Biochemist: The target is a DUF86 domain-containing protein from Hymenobacter, or possibly one domain of it: MKEGRIDSRQRLLHMLEAIAEVQGFVAGVSRAEFDLDHRTLFACVRGVEILGEAARHVADEIKAQYPEINWRGIVDLRNFVVHQYFAIDNEALWLVIHDHLPVLKPQLERVLQALSV

The starting antibody Fv, numbered sequentially along each chain, is: VH: EVQLQESGPSLVKPSQTLSLTCSVTGDYIIFSTSSWIRKFPGNKLEYMGYILTDRLTNYHPSLKSRISITRDTSKNQYYLQLNSVTTEDTATYYCARRGLEYWGQGTSVTVSS VL: DIVLTQSPATLSVTPGDSVSLSCRASQSVNESLHWYQQKSHESPRLLIKYASIRGSGIPSRFSGSGSGTDFTLSINSVETEDFGMYFCQQRHLGRWTFGGGTKLEIK

Co-folded model of the target and the binder:
């Protein structure tokens, strides 16, 4: 039980770091610039992949305590923004970054605080 | 070419559930947003919500208690369900995709006794 | 929620005039402001996305500008097919709302 909370605490830190990095990658970047900058697009996709993978490994009993967080939706984000291995959906990625990540970040911060001793 | 077509009843009684279908050709609904919008009498548009994945939806707060947007990727269709309708739900309903880039023709729905 | 105020409510012009339509947001929406045209008995059509990016197939006489709270749709040399309703829409933080519209009509 205590080891499962420690492991999940690390997964939450990975999630928050991924969100912060993605937000940093697009800071001050217009949508027009975003569409033309493949480095930023790939970096954001990778950040979303890390976010989803870390979420998949958060313990189920912790997820059950926070049903307001869309844990399954977080895990699925990469599948929505990338079709097969080569096709990025720029609009979907932009919406995830700007519509969903800012709502998710403070929710995860609250979970992390609750797991800290 | 991308085409969207709304289908469903044009008349629904108060307290019933409005159910609409958006049929999509020329695009795969597994990509991007699938949205519902309505236009009230008097030319006022309301964004009702979208679905990104089966588990990731975004609904207008005033509709959250009675709206459901779902999809069937095997049929390339997505759906609106609006429960407990009143006469104030009388509107033209549009489906739209890819952040409202592609729109259906709209379907007029009247809620009346 | 974020309120979009469009002005003027009605704009009467002669074909060939150049016009500007205003959309003001009650709080910053960054660049997440989009413009649609709807003619009588037609579906809305995307004109401009993300403040300044023209939609596919949109004539170059349409342009958008602005960021934050103040946005403008410009139409250079209005053509007869341009008359109709114009709506702005914002998508900031997943709370998508429309403005009340501007009617562009023939003088």
């Amino acid at each position: 039980m205590k080891e499962g909370r420690i492991d999940s605490r690390q997964r939450l830190l990975h999630m928050l770091e991924a969100i912060a990095e993605v937000q940093g990658f697009v800071a001050g970047v217009s949508r027009a610039e975003f569409d033309l900058d493949h480095r930023t697009l790939f970096a954001c996709v990778r950040g979303v992949e890390i976010l989803g993978e870390a979420a998949r490994h958060v313990a189920d009993e912790i997820k059950a305590q926070y049903p307001e967080i869309n844990w399954r939706g977080i895990v699925d984000l990469r599948n929505f923004v990338v079709h097969q291995y080569f096709a990025i959906d720029n609009e979907a990625l932009w919406l995830v970054i700007h519509d969903h990540l800012p709502v998710l970040k403070p929710q995860l911060e609250r979970v992390l605080q609750a797991l800290s001793v | 070419e991308v085409q969207l077509q709304e289908s469903g009843p044009s008349l629904v009684k108060p307290s019933q559930t409005l159910s609409l279908t958006c049929s999509v050709t020329g695009d795969y609904i597994i990509f991007s947003t699938s949205s519902w919008i309505r236009k009230f009498p008097g030319n006022k548009l309301e964004y009702m919500g979208y679905i990104l994945t089966d588990r990731l939806t975004n609904y207008h707060p005033s509709l959250k208690s009675r709206i459901s947007i779902t999809r069937d990727t095997s049929k390339n269709q997505y759906y609106l369900q609006l429960n407990s309708v009143t006469t104030e739900d009388t509107a033209t309903y549009y489906c739209a995709r890819r952040g409202l880039e592609y729109w259906g023709q709209g379907t007029s729905v009247t809620v009346s006794s | 929620d974020i309120v979009l105020t469009q002005s003027p409510a009605t704009l009467s012009v002669t074909p060939g005039d150049s016009v500007s339509l205003s959309c003001r947001a009650s709080q910053s929406v960054n660049e997440s402001l989009h413009w649609y045209q709807q003619k009588s008995h037609e579906s809305p059509r995307l004109l401009i996305k993300y403040a300044s990016i023209r939609g596919s197939g949109i004539p170059s006489r349409f342009s958008g500008s602005g960021s934050g709270t103040d946005f403008t749709l410009s139409i250079n040399s209005v053509e007869t097919e341009d008359f109709g309703m114009y709506f702005c829409q914002q998508r900031h933080l997943g709370r998508w709302t429309f403005g009340g519209g501007t009617k562009l009509e023939i003088k």

Structural biologist: All the structures here, and every verdict on whether binding rises, falls or holds, are computed rather than measured.

Biochemist: Will VH I29S let the binder engage the target more strongly?

Structural biologist: Yes, far more strongly in the prediction, so it becomes the parent. Neither isoleucine nor serine at this CDR-H1 position makes steady contact. Nearby VH Phe31, however, now packs against target Leu77, Phe80 and Ala92, although some contacts elsewhere are lost. I infer that the smaller residue lets the loop seat its phenylalanine in a hydrophobic patch.

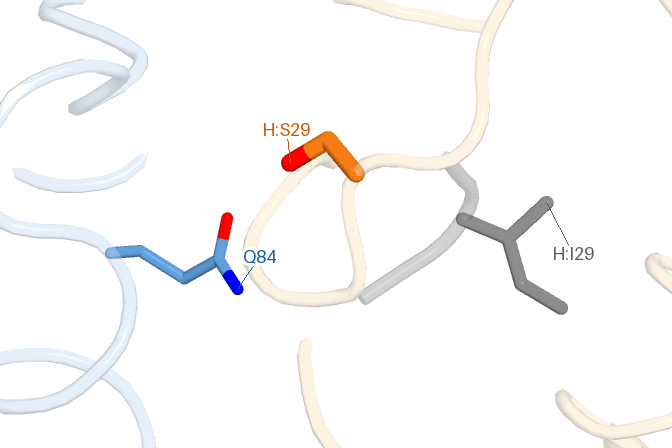
VH I29S near target Gln84, with the old binder laid onto the new pose, the old side chain gray, the new one orange and target residues blue. In every panel, a dashed line is a polar contact in that particular model; a bond that most other predictions lack is treated as absent in the text.

Biochemist: Does VH Y50V leave binding unchanged?

Structural biologist: No, predicted binding drops sharply, and the parent stays. Tyr50, in CDR-H2, lies against target Leu95 and hydrogen-bonds to Asp99 and His100. Valine is short, has no hydroxyl and only grazes Leu95. VH Thr33 picks up contacts, so the fit also shifts, apparently without compensating.

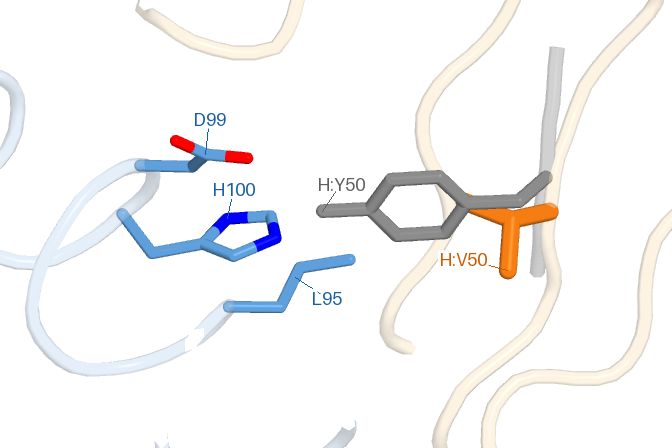
VH Y50V with target Leu95, Asp99 and His100.

Biochemist: How does VL K49V with VL G94N fare against the parent?

Structural biologist: It is predicted to fare worse, so neither is kept. Valine removes a framework positive charge near target Arg31 but makes no steady contact. In CDR-L3, the backbone hydrogen bond from Gly94 to target Asp99 disappears, and asparagine merely brushes Asp99 and Val103. Glycine may allow a backbone shape that suits this bond, though the mutations aren't separated.

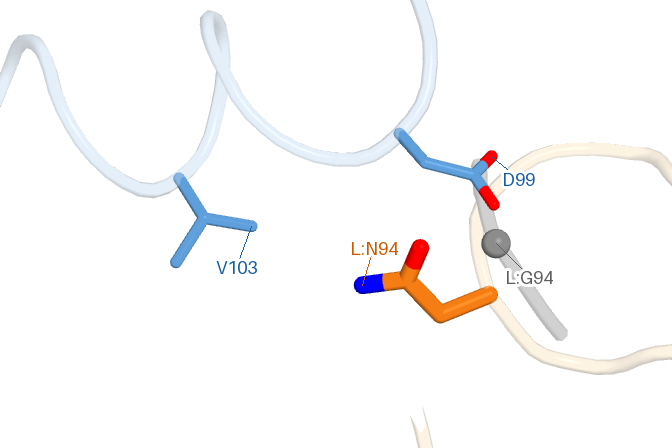
VL G94N with target Asp99 and Val103.

Biochemist: What's the likely effect of VL R91L with VL G94D?

Structural biologist: Likely a large loss in binding, and the pair is dropped. The variant has no reliable modelled pose, so I can only reason from the parent. Leucine cannot replace the salt bridge from Arg91 to target Glu91, and aspartate would bring negative charge close to target Asp99.

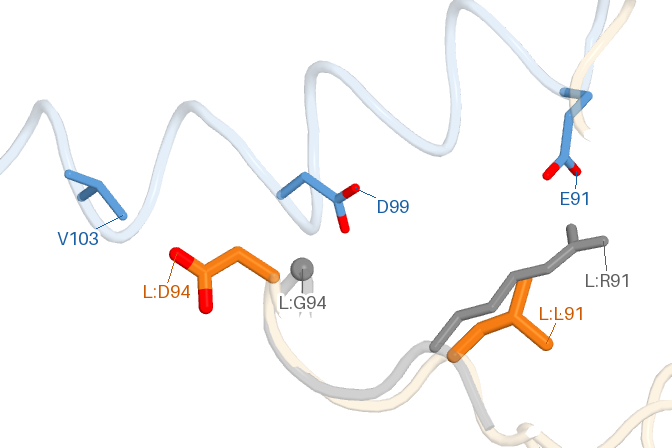
VL R91L and G94D laid onto the parent's pose, with target Glu91, Asp99 and Val103.

Biochemist: Does VH I30R with VH Y50S weaken the binder's hold?

Structural biologist: No, the predicted hold is about the same, and the parent stays. Arg30 just reaches target His83, where isoleucine had no steady contact. Serine loses the tyrosine's contacts, while VL Leu93 regains packing on target Pro102 and VL Trp96 a hydrogen bond to Asp99. Those may compensate, so Tyr50 is not indispensable in every setting.

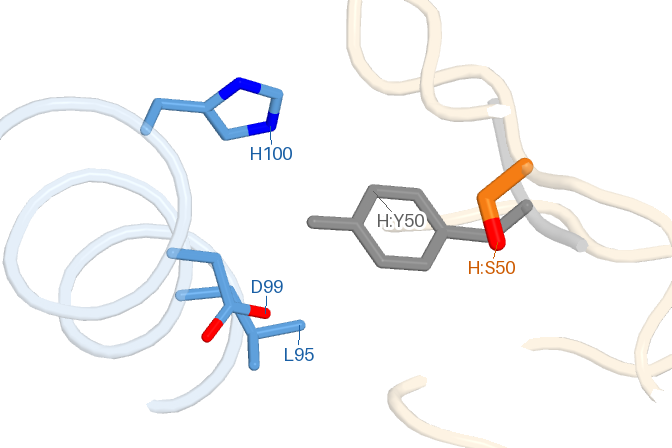
VH Y50S with target Leu95, Asp99 and His100.

Biochemist: Will VH F31P with VL R91K strengthen engagement?

Structural biologist: No, modelled binding is far weaker, and both are discarded. Lysine keeps the salt bridge to target Glu91. Proline, though, rests on target His83, giving up the phenylalanine's packing against Leu77, Phe80, Ala92, Leu93 and Val96. VH Ser32 also loses its hydrogen bond to target Asp89. I suspect the proline, without being able to isolate it.

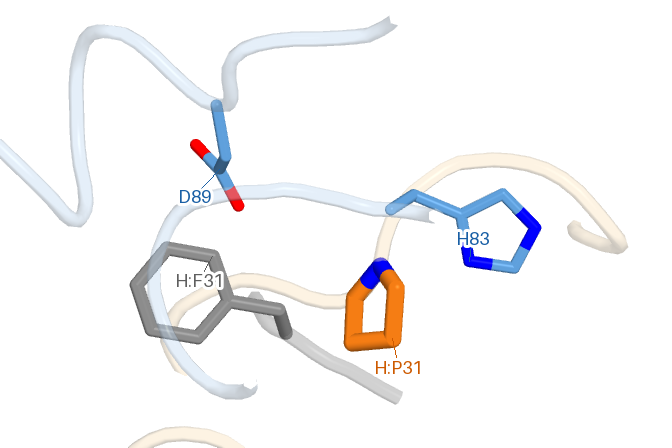
VH F31P with target His83 and Asp89, the old binder laid onto the new pose.

Biochemist: Is binding unchanged by VH D54P with VH R55Y?

Structural biologist: No, predicted binding goes up, making this the new parent. In CDR-H2, Asp54 sat near target Asp76 and Arg55 near target Arg72, both like-charge pairings. Proline now packs on target Phe80. Tyrosine keeps the backbone hydrogen bond to Asn70, hydrogen-bonds to Arg72 and lies against Arg72 and Asp76. Trading an ill-placed acid for nonpolar packing plausibly helps, but this round can't divide the credit.

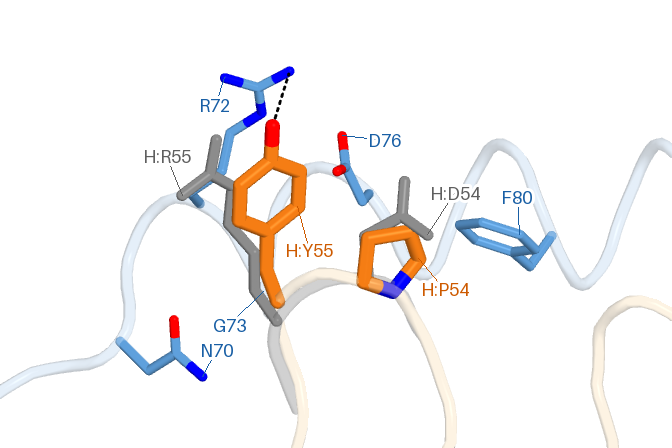
VH D54P and R55Y with target Asn70, Arg72, Asp76 and Phe80.

Biochemist: How does VH S32Y with VH L52W compare with that parent?

Structural biologist: Far worse by prediction, so neither is carried forward. In the parent, Ser32 hydrogen-bonds to target Asp89 and Leu52 packs against Ala92. No trustworthy pose emerges for the variant. Large rings may crowd this snug region, but that is conjecture.

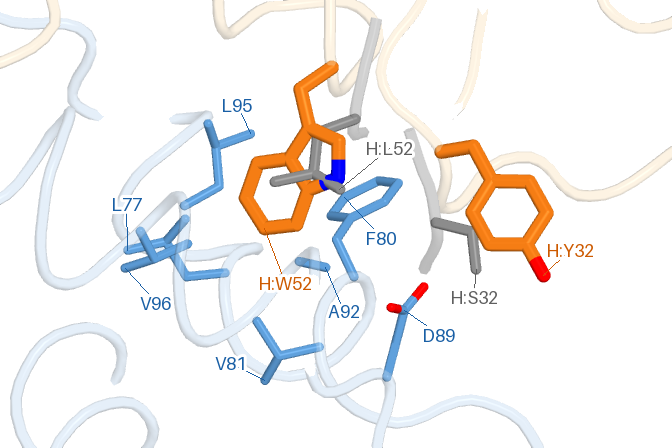
VH S32Y and L52W with target Phe80, Asp89, Ala92 and Leu95.

Biochemist: What should we expect from VH F31V with VH S32H?

Structural biologist: A large predicted loss, leaving the parent in place. Histidine still hydrogen-bonds to target Asp89, though without the serine's packing. Valine touches only target Phe80, whereas phenylalanine also reached Leu77, Val81, Ala92 and Val96. Hydrophobic character alone seems insufficient at VH 31, although histidine may share the blame.

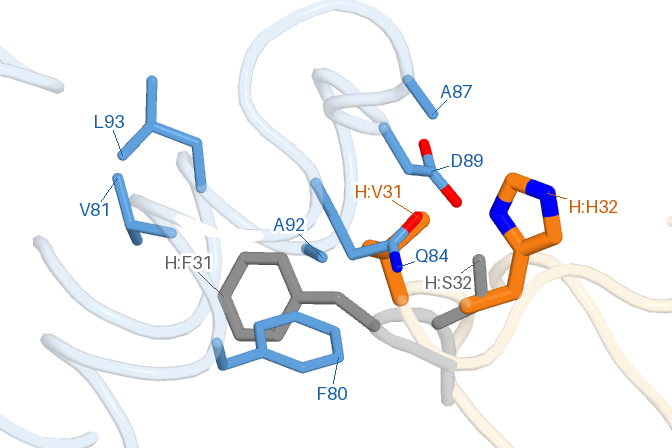
VH F31V and S32H with target Phe80, Val81, Asp89 and Ala92.

Biochemist: Does VH Y55K with VL Y50F reduce the hold?

Structural biologist: Yes, the computed hold is reduced, and we keep the parent. Lysine retains the backbone bond to target Asn70 but loses the hydrogen bond to Arg72 and the packing on Asp76. In CDR-L2, phenylalanine still lies against target Arg31 and Trp94, but without a hydroxyl it cannot hydrogen-bond to Arg31 and Glu91. Either loss could matter.

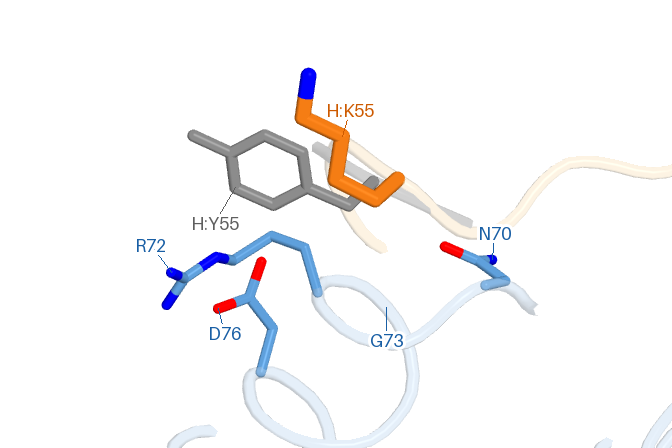
VH Y55K with target Asn70, Arg72 and Asp76.

Biochemist: Will VH T33S with VL R95K make the binder engage more strongly?

Structural biologist: Yes, more strongly in the model, and this becomes the parent. Thr33 in CDR-H1 skims target Asp89 and Leu95, and serine skims only Leu95. Neither residue at VL 95, in CDR-L3, touches the target steadily. The contacts don't explain this gain.

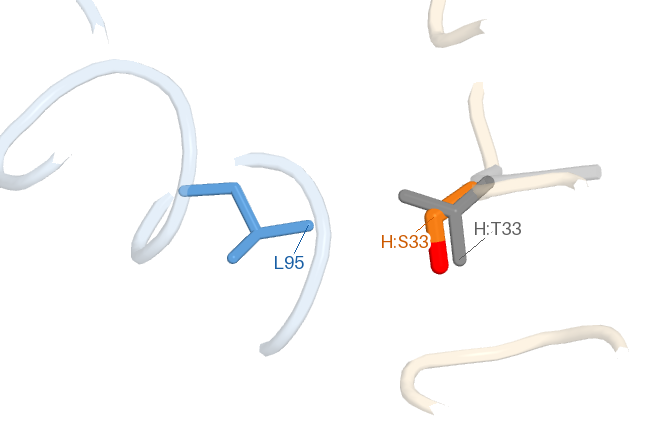
VH T33S with target Leu95.

Biochemist: Does VH S32D with VH Y55R leave binding as it is?

Structural biologist: No, predicted binding goes down, so both are set aside. Aspartate replaces the serine's hydrogen bond to target Asp89 with a like-charge encounter. Arginine has a mixed lot, forming a salt bridge with target Asp76 while sitting near the positive Arg72. The facing acids look the likelier problem.

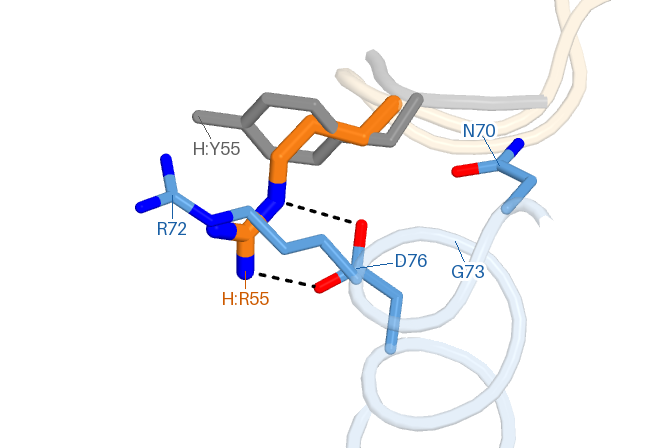
VH Y55R with target Asn70, Arg72 and Asp76.

Biochemist: How does VH I30L with VH Y50F fare?

Structural biologist: Far worse in the prediction, and the parent stands. Ile30 by now packs on target Phe80 and Gln84, while leucine keeps only Phe80. Phenylalanine loses the tyrosine's hydrogen bonds to target Asp99 and His100 and hardly touches Leu95. The salt bridge from VH Arg98 to target Asp89 also goes. The missing hydroxyl may contribute, but the earlier serine variant warns against making it the whole explanation.

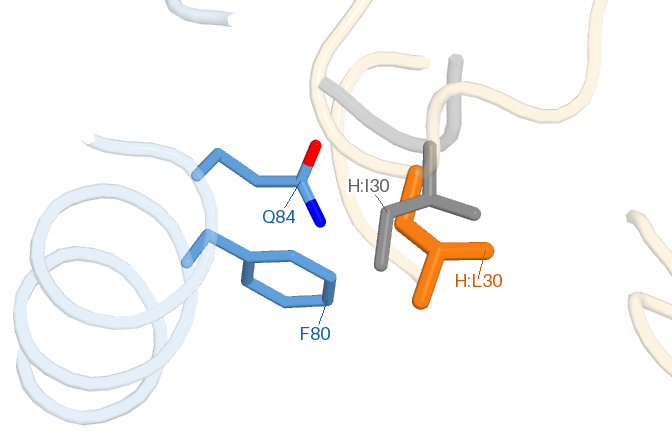
VH I30L with target Phe80 and Gln84.

Biochemist: What's the likely effect of VH T53H?

Structural biologist: Likely a large loss, so it isn't kept. Both residues pack on target Phe80 from CDR-H2. Elsewhere, VH Phe31 loses target Ile88 and Val96, and VH Arg98 loses its salt bridge to Asp89. I infer that the bulkier ring nudges the neighbouring loops out of position.

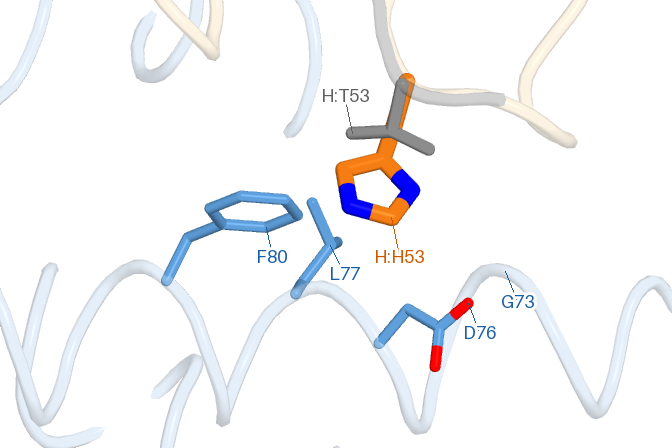
VH T53H with target Asp76, Leu77 and Phe80.

Biochemist: Does VH Y55R alone loosen the hold?

Structural biologist: No, the predicted hold is essentially unaffected, and the parent keeps its tyrosine. Arginine preserves the backbone bond to target Asn70, and its salt bridge with Asp76 may offset the like charge of Arg72. This points to VH S32D as the cause of that pair's loss, and suggests VH D54P supplied much of the gain when tyrosine came in.

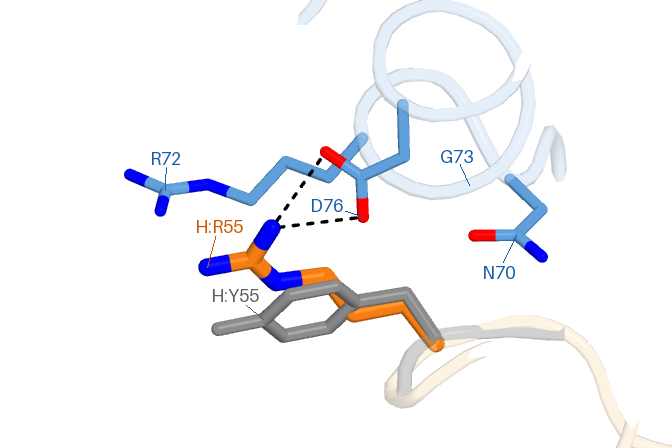
VH Y55R with target Asn70, Arg72 and Asp76.

Biochemist: Will VH F31Y with VL L93F give stronger engagement?

Structural biologist: No, it is predicted to be weaker, and neither is adopted. Tyrosine packs on target Phe80 and His83, losing Leu77, Val81, Ile88, Ala92 and Val96. Its hydroxyl may be unwelcome in that nonpolar patch. VL Phe93 also loses the leucine's light touch on target His98, Asp99 and Pro102, so the cause isn't isolated.

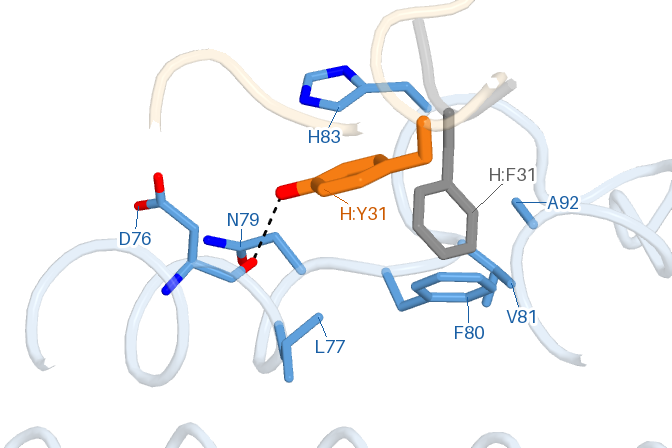
VH F31Y with target Leu77, Phe80, Val81, His83 and Ala92.

Biochemist: Is binding unchanged with VL Y50R and VL I53L?

Structural biologist: No, predicted binding falls steeply, and the parent stays. The variant has no dependable pose. In the parent, Tyr50 hydrogen-bonds to target Arg31 and Glu91 and packs on Trp94, while Ile53 lies against Arg31 and Ala32. Arginine would put positive charge beside Arg31, a plausible but unproven cause.

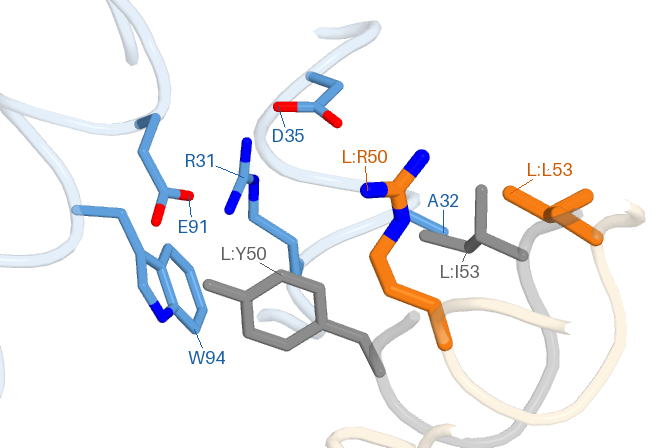
VL Y50R and I53L with target Arg31, Ala32, Glu91 and Trp94.

Biochemist: Which design comes out best overall?

Structural biologist: The one carrying VH I29S, T33S, D54P and R55Y with VL R95K. It is predicted to bind far better than the start, with a confidently modelled interface: VH: EVQLQESGPSLVKPSQTLSLTCSVTGDYSIFSSSSWIRKFPGNKLEYMGYILTPYLTNYHPSLKSRISITRDTSKNQYYLQLNSVTTEDTATYYCARRGLEYWGQGTSVTVSS VL: DIVLTQSPATLSVTPGDSVSLSCRASQSVNESLHWYQQKSHESPRLLIKYASIRGSGIPSRFSGSGSGTDFTLSINSVETEDFGMYFCQQRHLGKWTFGGGTKLEIK

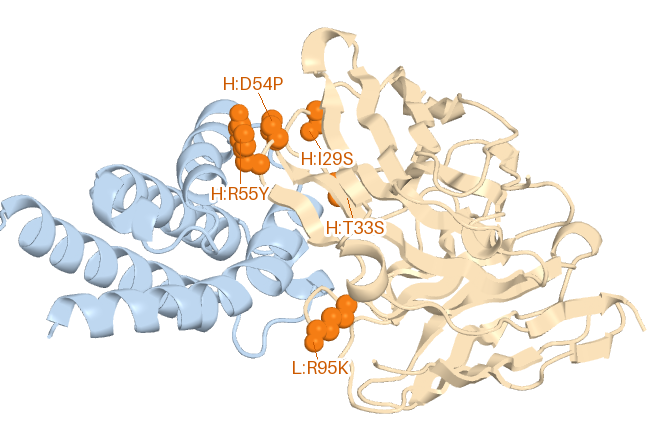
The final complex, target pale blue and binder pale orange, with side chains that differ from the start as orange spheres.

Biochemist: So what does this target want from a binder?

Structural biologist: The predictions favor phenylalanine at VH 31, filling the hydrophobic patch of target Leu77, Phe80, Val81, Ile88, Ala92 and Val96, supported indirectly by a small serine at VH 29. Around target Phe80 they favor compact residues: VH Ile30, Thr53 and Pro54. VH 55 accepts tyrosine or arginine between target Arg72 and Asp76.

The target's acids are met by hydrogen-bond donors and positive charges. VH Ser32 and Arg98 pair with Asp89, VL Arg91 and Tyr50 with Glu91, and VH Tyr50 and the VL Gly94 backbone with Asp99.

The predictions argue against acids facing target Asp76, Asp89 or Asp99, extra bulk at VH 32, 52 or 53, and replacing VH Phe31 or VL Tyr50. Most of those warnings come from paired mutations, so they are less certain than the large predicted losses from VH Y50V and VH T53H alone.